Scientist: The target is a TusA family sulfurtransferase from the Terrabacteria group, possibly just one domain of it.

Target sequence: MTGMTGSPPRILDLRGVGCPLNYVKCRVALDRAAPGERIEMWLDHGEPEENVPRSCEEDGIPVLLVEDSAQGYVRVVVERSEGS

Starting nanobody, numbered sequentially along the chain: QVQLVESGGGSVQAGGSLRLSCAASGKGFHPINLGWFRQAPGKEREGVAALRTLTGKTYYADSVKGRFTVSLDNAKNTVYLQMNSLKPEDTALYYCAATNSGYYVTIDPSEYDYWGQGTQVTVSA

Backbone model:
């Protein structure tokens, strides 16, 4: 189905990218995304895993998932909203 | 492996207070909603209070507003439910629950993936 459950998110690999540059890259990717499109970020533990999802929600970008991967990075899924 | 362990239940007389705690542990545990739920004998499980970890936004069932407060200690990965002005109708098995997905703070139990085993709260008249 279209939208929320049917499309795999686009991967944005932000491992090795510190704050605030990782969030800048997230925002650039969201600006280029279609409304409703999801982006899965791969973040390092520590400041990125805490700050990037919080910054998204502070800016009105929904954070739909936060989950450790077996490979040691954190998966964070966000969505390009129509109003952002 | 995510584990949620509730504590702080017990017996109290009406008008009293209890504070429930829920310690969250486990590799890869990144809750974005944390909630408290309860189930009395013969009734369906119902939402009590929830907290959105990323914003601190809270939501309460009408039956507990003004009496119960949910809060989070990020340093200890522990969510609390302060229950004041307890009534016999608050008697139930109280569950902590968590999810690492979802759009909004919610007390809808179907939105939660991880559950504790529960702690009993008994309020006598």
């Amino acid at each position: 189905m279209t939208g929320m459950t049917g499309s795999p998110p686009r991967i944005l690999d932000l491992r090795g990218v510190g704050c605030p540059l990782n969030y800048v890259k997230c925002r650039v990717a969201l600006d280029r995304a279609a409304p409703g499109e999801r982006i899965e970020m791969w973040l390092d533990h520590g400041e990125p895993e805490e700050n990037v999802p919080r910054s998204c929600e502070e800016d009105g970008i929904p954070v739909l998932l936060v989950e450790d991967s077996a490979q040691g990075y954190v998966r964070v899924v966000v969505e390009r909203s129509e109003g952002s | 492996q995510v584990q949620l362990v509730e504590s702080g239940g017990g017996s109290v007389q009406a008008g009293g207070s209890l504070r429930l705690s829920c310690a969250a542990s486990g590799k890869g545990f990144h809750p974005i909603n944390l909630g408290w739920f309860r189930q009395a004998p013969g009734k369906e499980r119902e939402g009590v209070a929830a907290l959105r970890t990323l914003t601190g936004k809270t939501y309460y069932a009408d039956s507990v507003k003004g009496r119960f407060t949910v809060s989070l200690d990020n340093a200890k990965n522990t969510v609390y439910l302060q229950m004041n002005s307890l009534k016999p109708e608050d008697t139930a098995l109280y569950y902590c629950a968590a999810t690492n997905s979802g759009y909004y703070v919610t007390i809808d139990p179907s939105e939660y993936d991880y559950w504790g085993q529960g702690t009993q709260v008994t309020v006598s008249a």

Where is the site?

Colleague: It spans the target's strand around Leu64 and Val66 and the neighboring helix carrying Pro53 and Glu57, and all three nanobody CDR loops reach it. Every structure and outcome here comes from computation, with no assay behind it.

Scientist: Trial 1 changes the binder's glycine 28 to leucine, leucine 54 to phenylalanine and asparagine 100 to serine. What do the original residues touch?

Colleague: On the target, Gly28 grazes Asp68, Leu54 rests on Pro53, Glu57 and Val63, and Asn100 hydrogen-bonds to the Val66 backbone. The set is predicted to diminish binding. No reliable pose emerges, so the cause is unclear.

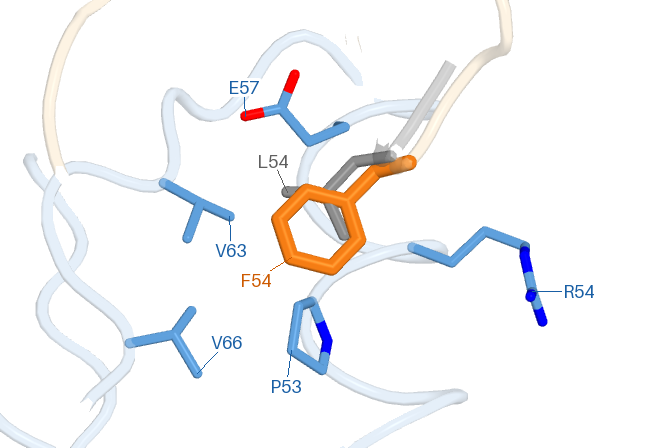
Leucine 54 to phenylalanine near target Pro53, Glu57 and Val63, with the old side chain gray, the new one orange and target residues blue. Throughout, dashed lines are the polar contacts of just the one model drawn; the discussion ignores those that don't recur across predictions.

Scientist: Trial 2 takes lysine 27 to valine, and both leucine 54 and asparagine 100 to phenylalanine.

Colleague: Lys27 has no stable contact, while the others hold the target's helix and strand. This is expected to hurt badly. The placement is uncertain, though two bulky rings might crowd the interface.

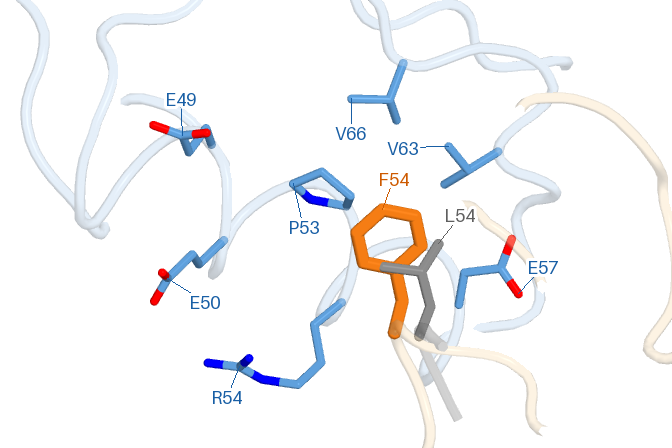
Leucine 54 to phenylalanine beside target Pro53, Arg54 and Glu57.

Scientist: What about leucine 54 to proline with glycine 102 to arginine, in trial 3?

Colleague: Leu54 lies against the helix, and Gly102 in CDR3 pairs backbone to backbone with target Leu64. The variant is expected to be a far weaker binder, with no dependable pose. Proline restricts a backbone and losing glycine removes flexibility, so either could distort its loop.

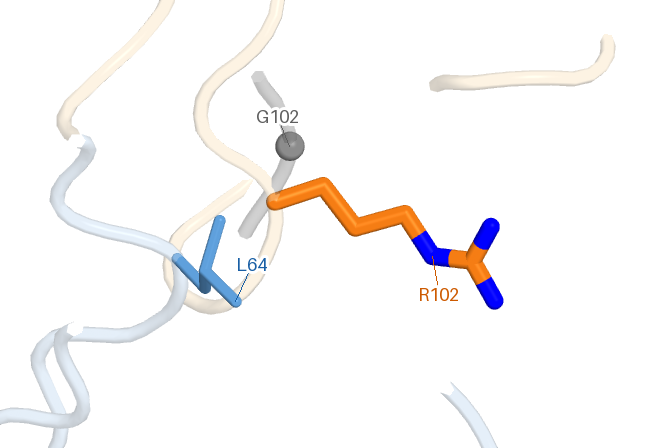
Glycine 102 to arginine near target Leu64, overlaid on the earlier design's pose.

Scientist: Trial 4 pairs glycine 28 to glutamate with arginine 52 to lysine.

Colleague: Gly28 sits by target Asp68, and Arg52 in CDR2 forms a salt bridge with target Glu57 and a hydrogen bond to the Val63 backbone. The pair is computed to be strongly unfavorable. The pose is unresolved, but lysine may not reproduce arginine's spread of hydrogen bonds, and glutamate could repel Asp68.

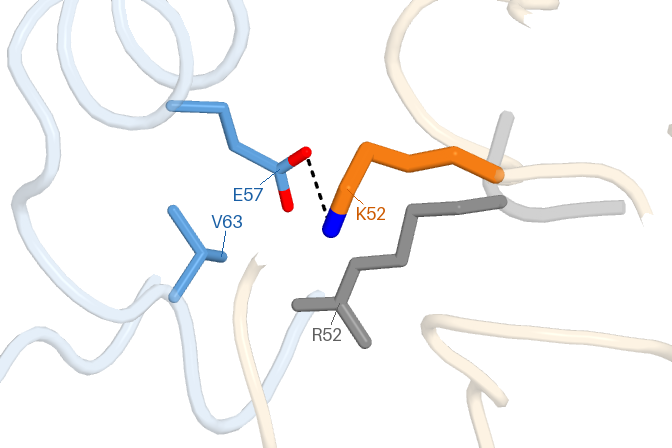
Arginine 52 to lysine beside target Glu57 and Val63.

Scientist: Trial 5 brings leucine 34 to methionine and tyrosine 103 to arginine.

Colleague: Leu34 makes no lasting contact. Tyr103 lies against target Met4, Pro62, Leu64 and Glu79, hydrogen-bonding to that glutamate. These substitutions are predicted to boost binding greatly, and the variant becomes the parent sequence. Arg103 still leans on Leu64 and now forms a salt bridge with Glu79, which plausibly outweighs the like charge of target Arg38 nearby. Met34 has no steady contact either, but could contribute indirectly.

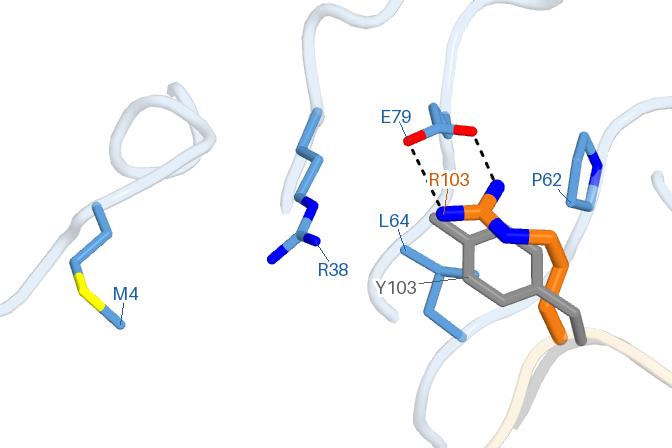
Tyrosine 103 to arginine among target Arg38, Leu64 and Glu79.

Scientist: In trial 6, serine 101 goes to threonine and glycine 102 to asparagine.

Colleague: Ser101 brushes target Leu64 and Leu65, next to Gly102's backbone pairing. Against the new parent sequence, this is expected to hurt considerably. No trustworthy pose results; perhaps extra bulk disturbs this stretch of CDR3.

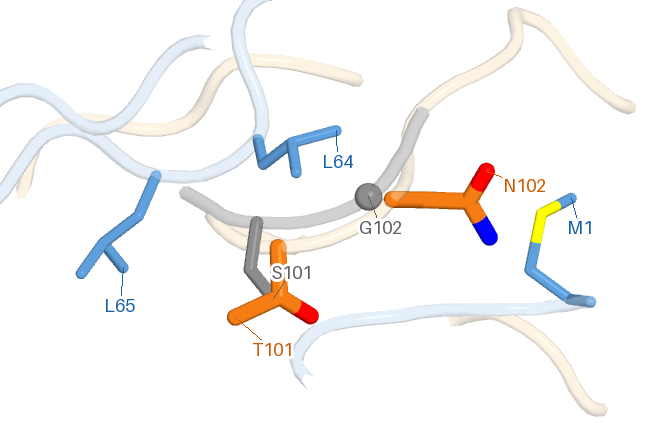
Serine 101 to threonine and glycine 102 to asparagine near target Leu64 and Leu65.

Scientist: Trial 7 combines serine 101 to alanine, arginine 103 to glutamate and serine 110 to glycine.

Colleague: Ser101 touches lightly, Arg103 bridges to target Glu79, and Ser110 has no regular contact. The combination is predicted to diminish binding sharply. Ala101 and Gly110 behave much like their predecessors. Glu103 packs against target Pro62 and Leu64 but puts a negative charge beside Glu79, so repulsion replacing attraction is the likely cause.

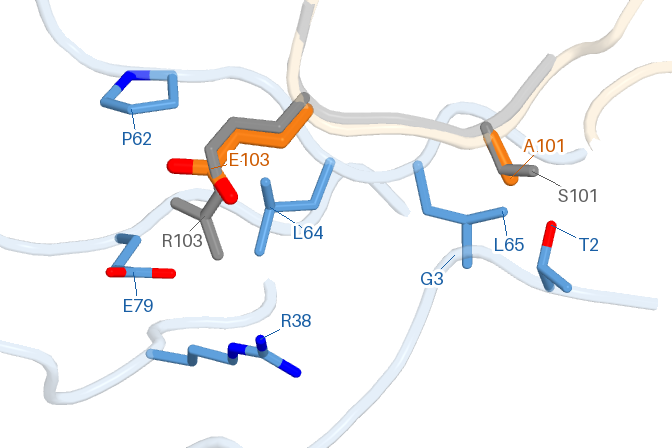
Arginine 103 to glutamate and serine 101 to alanine near target Leu64 and Glu79.

Scientist: How does trial 8 fare, with isoleucine 32 to leucine, threonine 55 to isoleucine and serine 101 to glutamine?

Colleague: Ile32 in CDR1 contacts target Val66, Thr55 in CDR2 contacts Glu57, and Ser101 skims the strand. The variant is expected to be a stronger binder, and all three substitutions enter the parent sequence. Leu32 spreads across target Val63, Leu65 and Val66, Ile55 reaches Glu58 as well as Glu57, and the binder's Leu54 gains contact with target Arg54. Gln101 remains peripheral. Broader nonpolar packing probably explains the gain, though no single substitution can claim it.

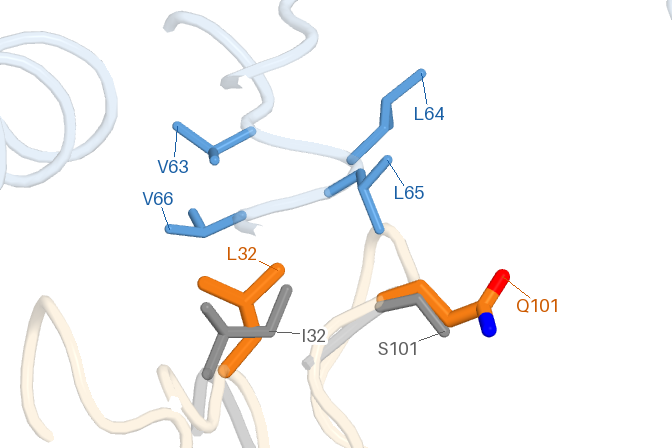
Isoleucine 32 to leucine and serine 101 to glutamine along target Val63 to Val66.

Scientist: Trial 9 has glycine 28 to alanine, isoleucine 55 to serine and glycine 102 to tyrosine.

Colleague: These sit by target Asp68, the helix glutamates and Leu64, respectively. The result is computed to be highly unfavorable. Without a credible pose, contacts cannot say why.

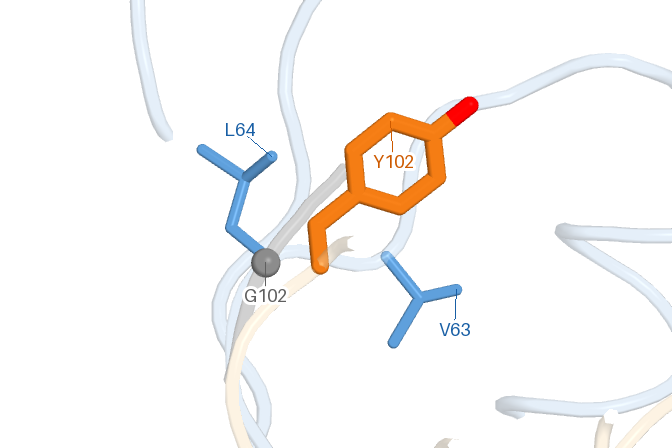
Glycine 102 to tyrosine beside target Val63 and Leu64.

Scientist: And histidine 30 to tryptophan with glycine 102 to serine, in trial 10?

Colleague: His30 in CDR1 lies on target Val66 and Glu67 and hydrogen-bonds to Asp68, while Gly102 pairs with Leu64. A much weaker binder is expected, and its position is uncertain. Tryptophan may be too large for histidine's place, but Ser102 could also be responsible.

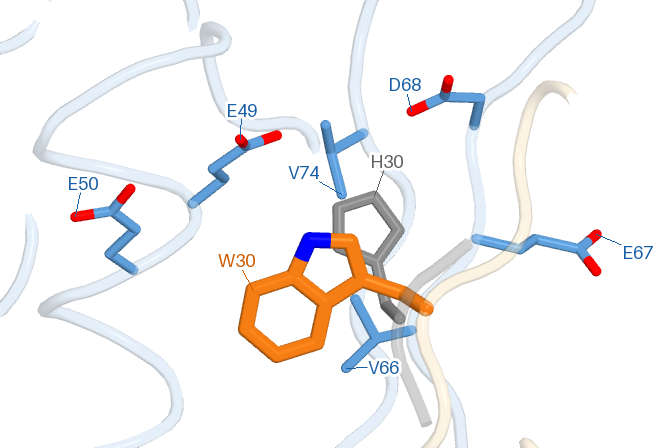
Histidine 30 to tryptophan near target Val66, Glu67 and Asp68.

Scientist: Trial 11 turns both isoleucine 55 and asparagine 100 to serine.

Colleague: Ile55 covers target Glu57 and Glu58, and Asn100 grips the Val66 backbone through both main chain and side chain. This is expected to hurt substantially. Ser100 keeps only the main-chain bond, Ser55 hardly reaches Glu57, and Leu54 loses target Arg54. His30 gains a hydrogen bond to target Glu49, apparently too little to offset the shorter side chains.

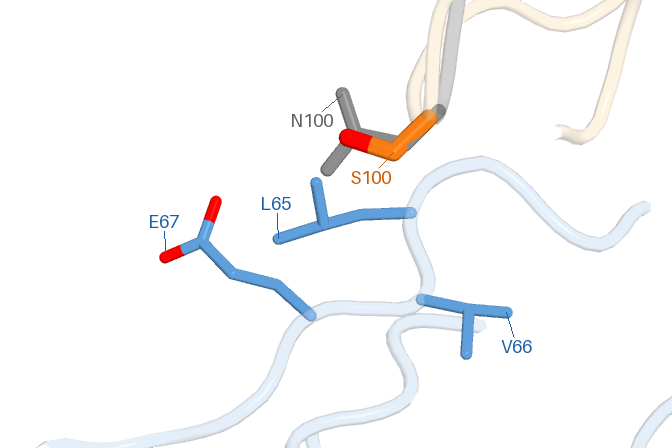
Asparagine 100 to serine beside target Leu65, Val66 and Glu67.

Scientist: Trial 12 changes arginine 52 to phenylalanine and arginine 103 to tyrosine.

Colleague: Their salt bridges go to target Glu57 and Glu79, respectively. Replacing both is predicted to diminish binding severely. No convincing pose appears, but neutral rings cannot supply the charge pairing these glutamates seem to favor.

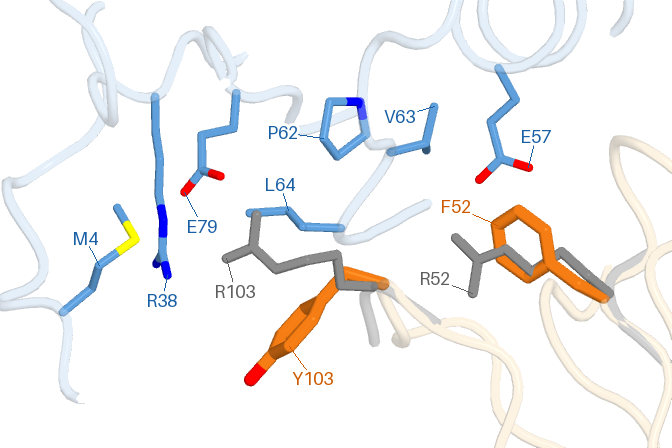
Arginine 103 to tyrosine and arginine 52 to phenylalanine near target Glu79 and Glu57, overlaid on the earlier design's pose.

Scientist: Trial 13 is leucine 32 to valine plus isoleucine 55 to serine.

Colleague: Leu32 covers the target's nonpolar strand residues, and Ile55 its helix. The pair is computed to be very unfavorable. Val32 only grazes Val66, Ser55 only grazes Glu57, and Leu54 again loses target Arg54. Both replacements seem too short to maintain the packing.

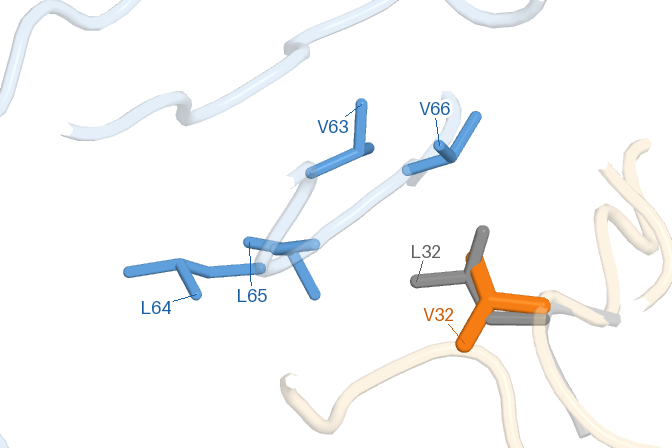
Leucine 32 to valine along target Val63 to Val66.

Scientist: Trial 14 takes glycine 28 to arginine, isoleucine 55 to phenylalanine and glycine 102 to leucine.

Colleague: Gly28 scarcely meets target Asp68, Ile55 spans Glu57 and Glu58, and Gly102 bonds to Leu64. The variant is expected to be a far weaker binder. Yet Arg28 forms salt bridges with target Glu49 and Asp68 and hydrogen-bonds to His45, while Leu102 keeps the backbone pairing. Phe55 retains only Glu58, Leu54 loses target Arg54, and Arg103 is no longer near target Arg38. Poorer helix packing or strain at 102 may outweigh the new bridges.

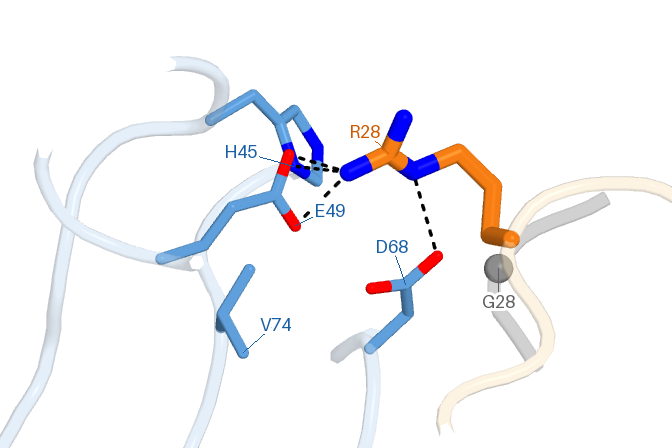
Glycine 28 to arginine among target His45, Glu49 and Asp68.

Scientist: In trial 15, isoleucine 55 to serine comes with glycine 102 to threonine.

Colleague: The originals hold the target's helix glutamates and Leu64 backbone. This is predicted to diminish binding greatly. Thr102 preserves the backbone bond, but Ser55 makes only slight contact with Glu57, and Leu54 loses target Arg54. Thinner helix packing is a likely contributor.

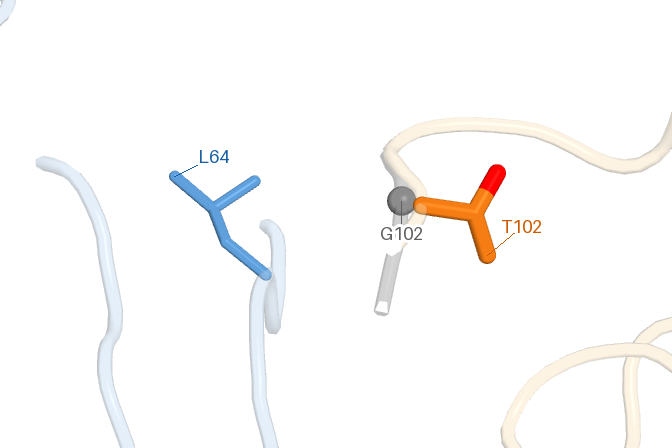
Glycine 102 to threonine beside target Leu64.

Scientist: Trial 16 makes histidine 30 to glutamine and isoleucine 55 to tyrosine.

Colleague: His30 contacts target Val66, Glu67 and Asp68, and Ile55 both Glu57 and Glu58. These substitutions are expected to hurt a great deal. Gln30 keeps only Val66, giving up the Asp68 hydrogen bond. Tyr55, like phenylalanine, keeps only Glu58, suggesting that rings fit this spot poorly.

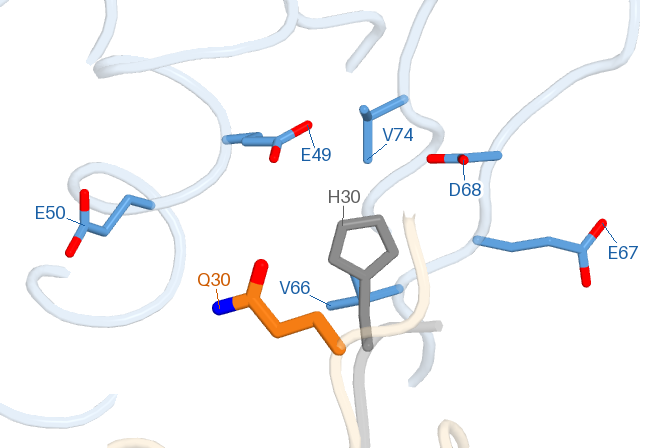
Histidine 30 to glutamine near target Val66, Glu67 and Asp68.

Scientist: What happens in trial 17, with arginine 52 to phenylalanine and leucine 54 to tyrosine?

Colleague: Both originals engage target Glu57 and Val63, and Leu54 also meets Pro53 and Arg54. The change is computed to be strongly unfavorable. No pose is reliable, though the loss of arginine's charge and added bulk in CDR2 are plausible causes.

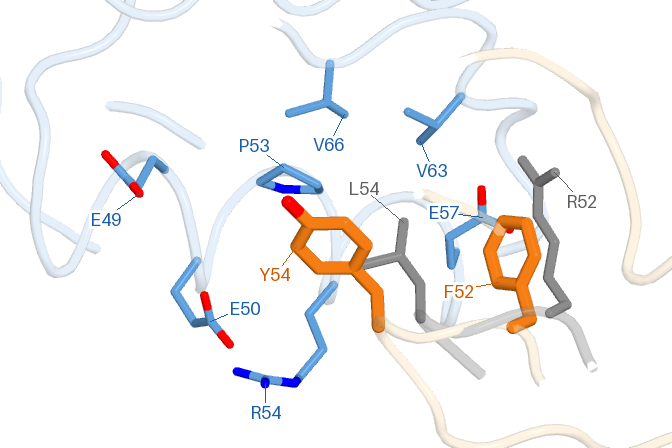
Leucine 54 to tyrosine and arginine 52 to phenylalanine near target Pro53, Glu57 and Val63.

Scientist: Trial 18 joins leucine 54 to phenylalanine with arginine 103 to glutamine.

Colleague: Leu54 nestles between the target's helix and Val63, and Arg103 pairs with Glu79. A weaker binder is expected. Phe54 keeps target Pro53 and Arg54 but loses Glu57 and Val63, while Gln103 rests on Pro62 and Leu64 without a salt bridge. Either loss could account for it.

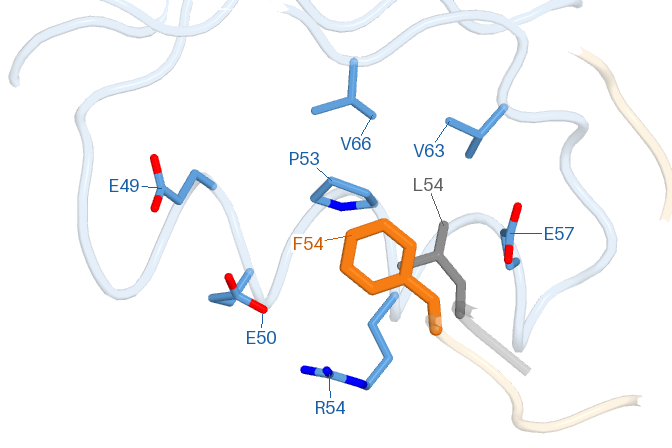
Leucine 54 to phenylalanine near target Pro53, Arg54, Glu57 and Val63.

Scientist: Which design comes out best overall?

Colleague: The one from trial 8, carrying Leu32, Met34, Ile55, Gln101 and Arg103. It is expected to be a far stronger binder than the start, although confidence in its modelled interface is only moderate.

Final sequence: QVQLVESGGGSVQAGGSLRLSCAASGKGFHPLNMGWFRQAPGKEREGVAALRTLIGKTYYADSVKGRFTVSLDNAKNTVYLQMNSLKPEDTALYYCAATNQGRYVTIDPSEYDYWGQGTQVTVSA

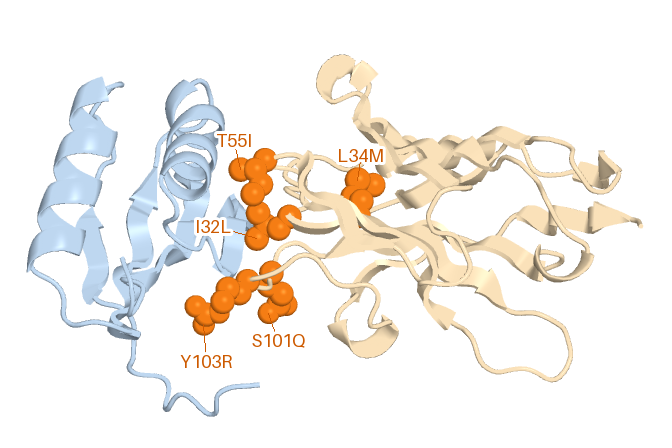
The whole final complex, with the target pale blue, the binder pale orange and side chains that differ from the start as orange spheres.

Scientist: So what does this target want from a binder?

Colleague: The predictions favor arginines at binder positions 52 and 103, facing target Glu57 and Glu79. They favor aliphatic packing, with Leu32 on the strand's Val63, Leu65 and Val66, and Leu54 and Ile55 on the helix. Along the strand, they favor His30 bonding to target Asp68, and Asn100 and Gly102 bonding to the Val66 and Leu64 backbone.

They disfavor rings at 52, 54 and 55, shorter side chains at 32 and 55, a negative charge at 103, and replacing Gly102, even when its backbone bond survives. Every trial combines substitutions, so these preferences for individual positions remain inferences.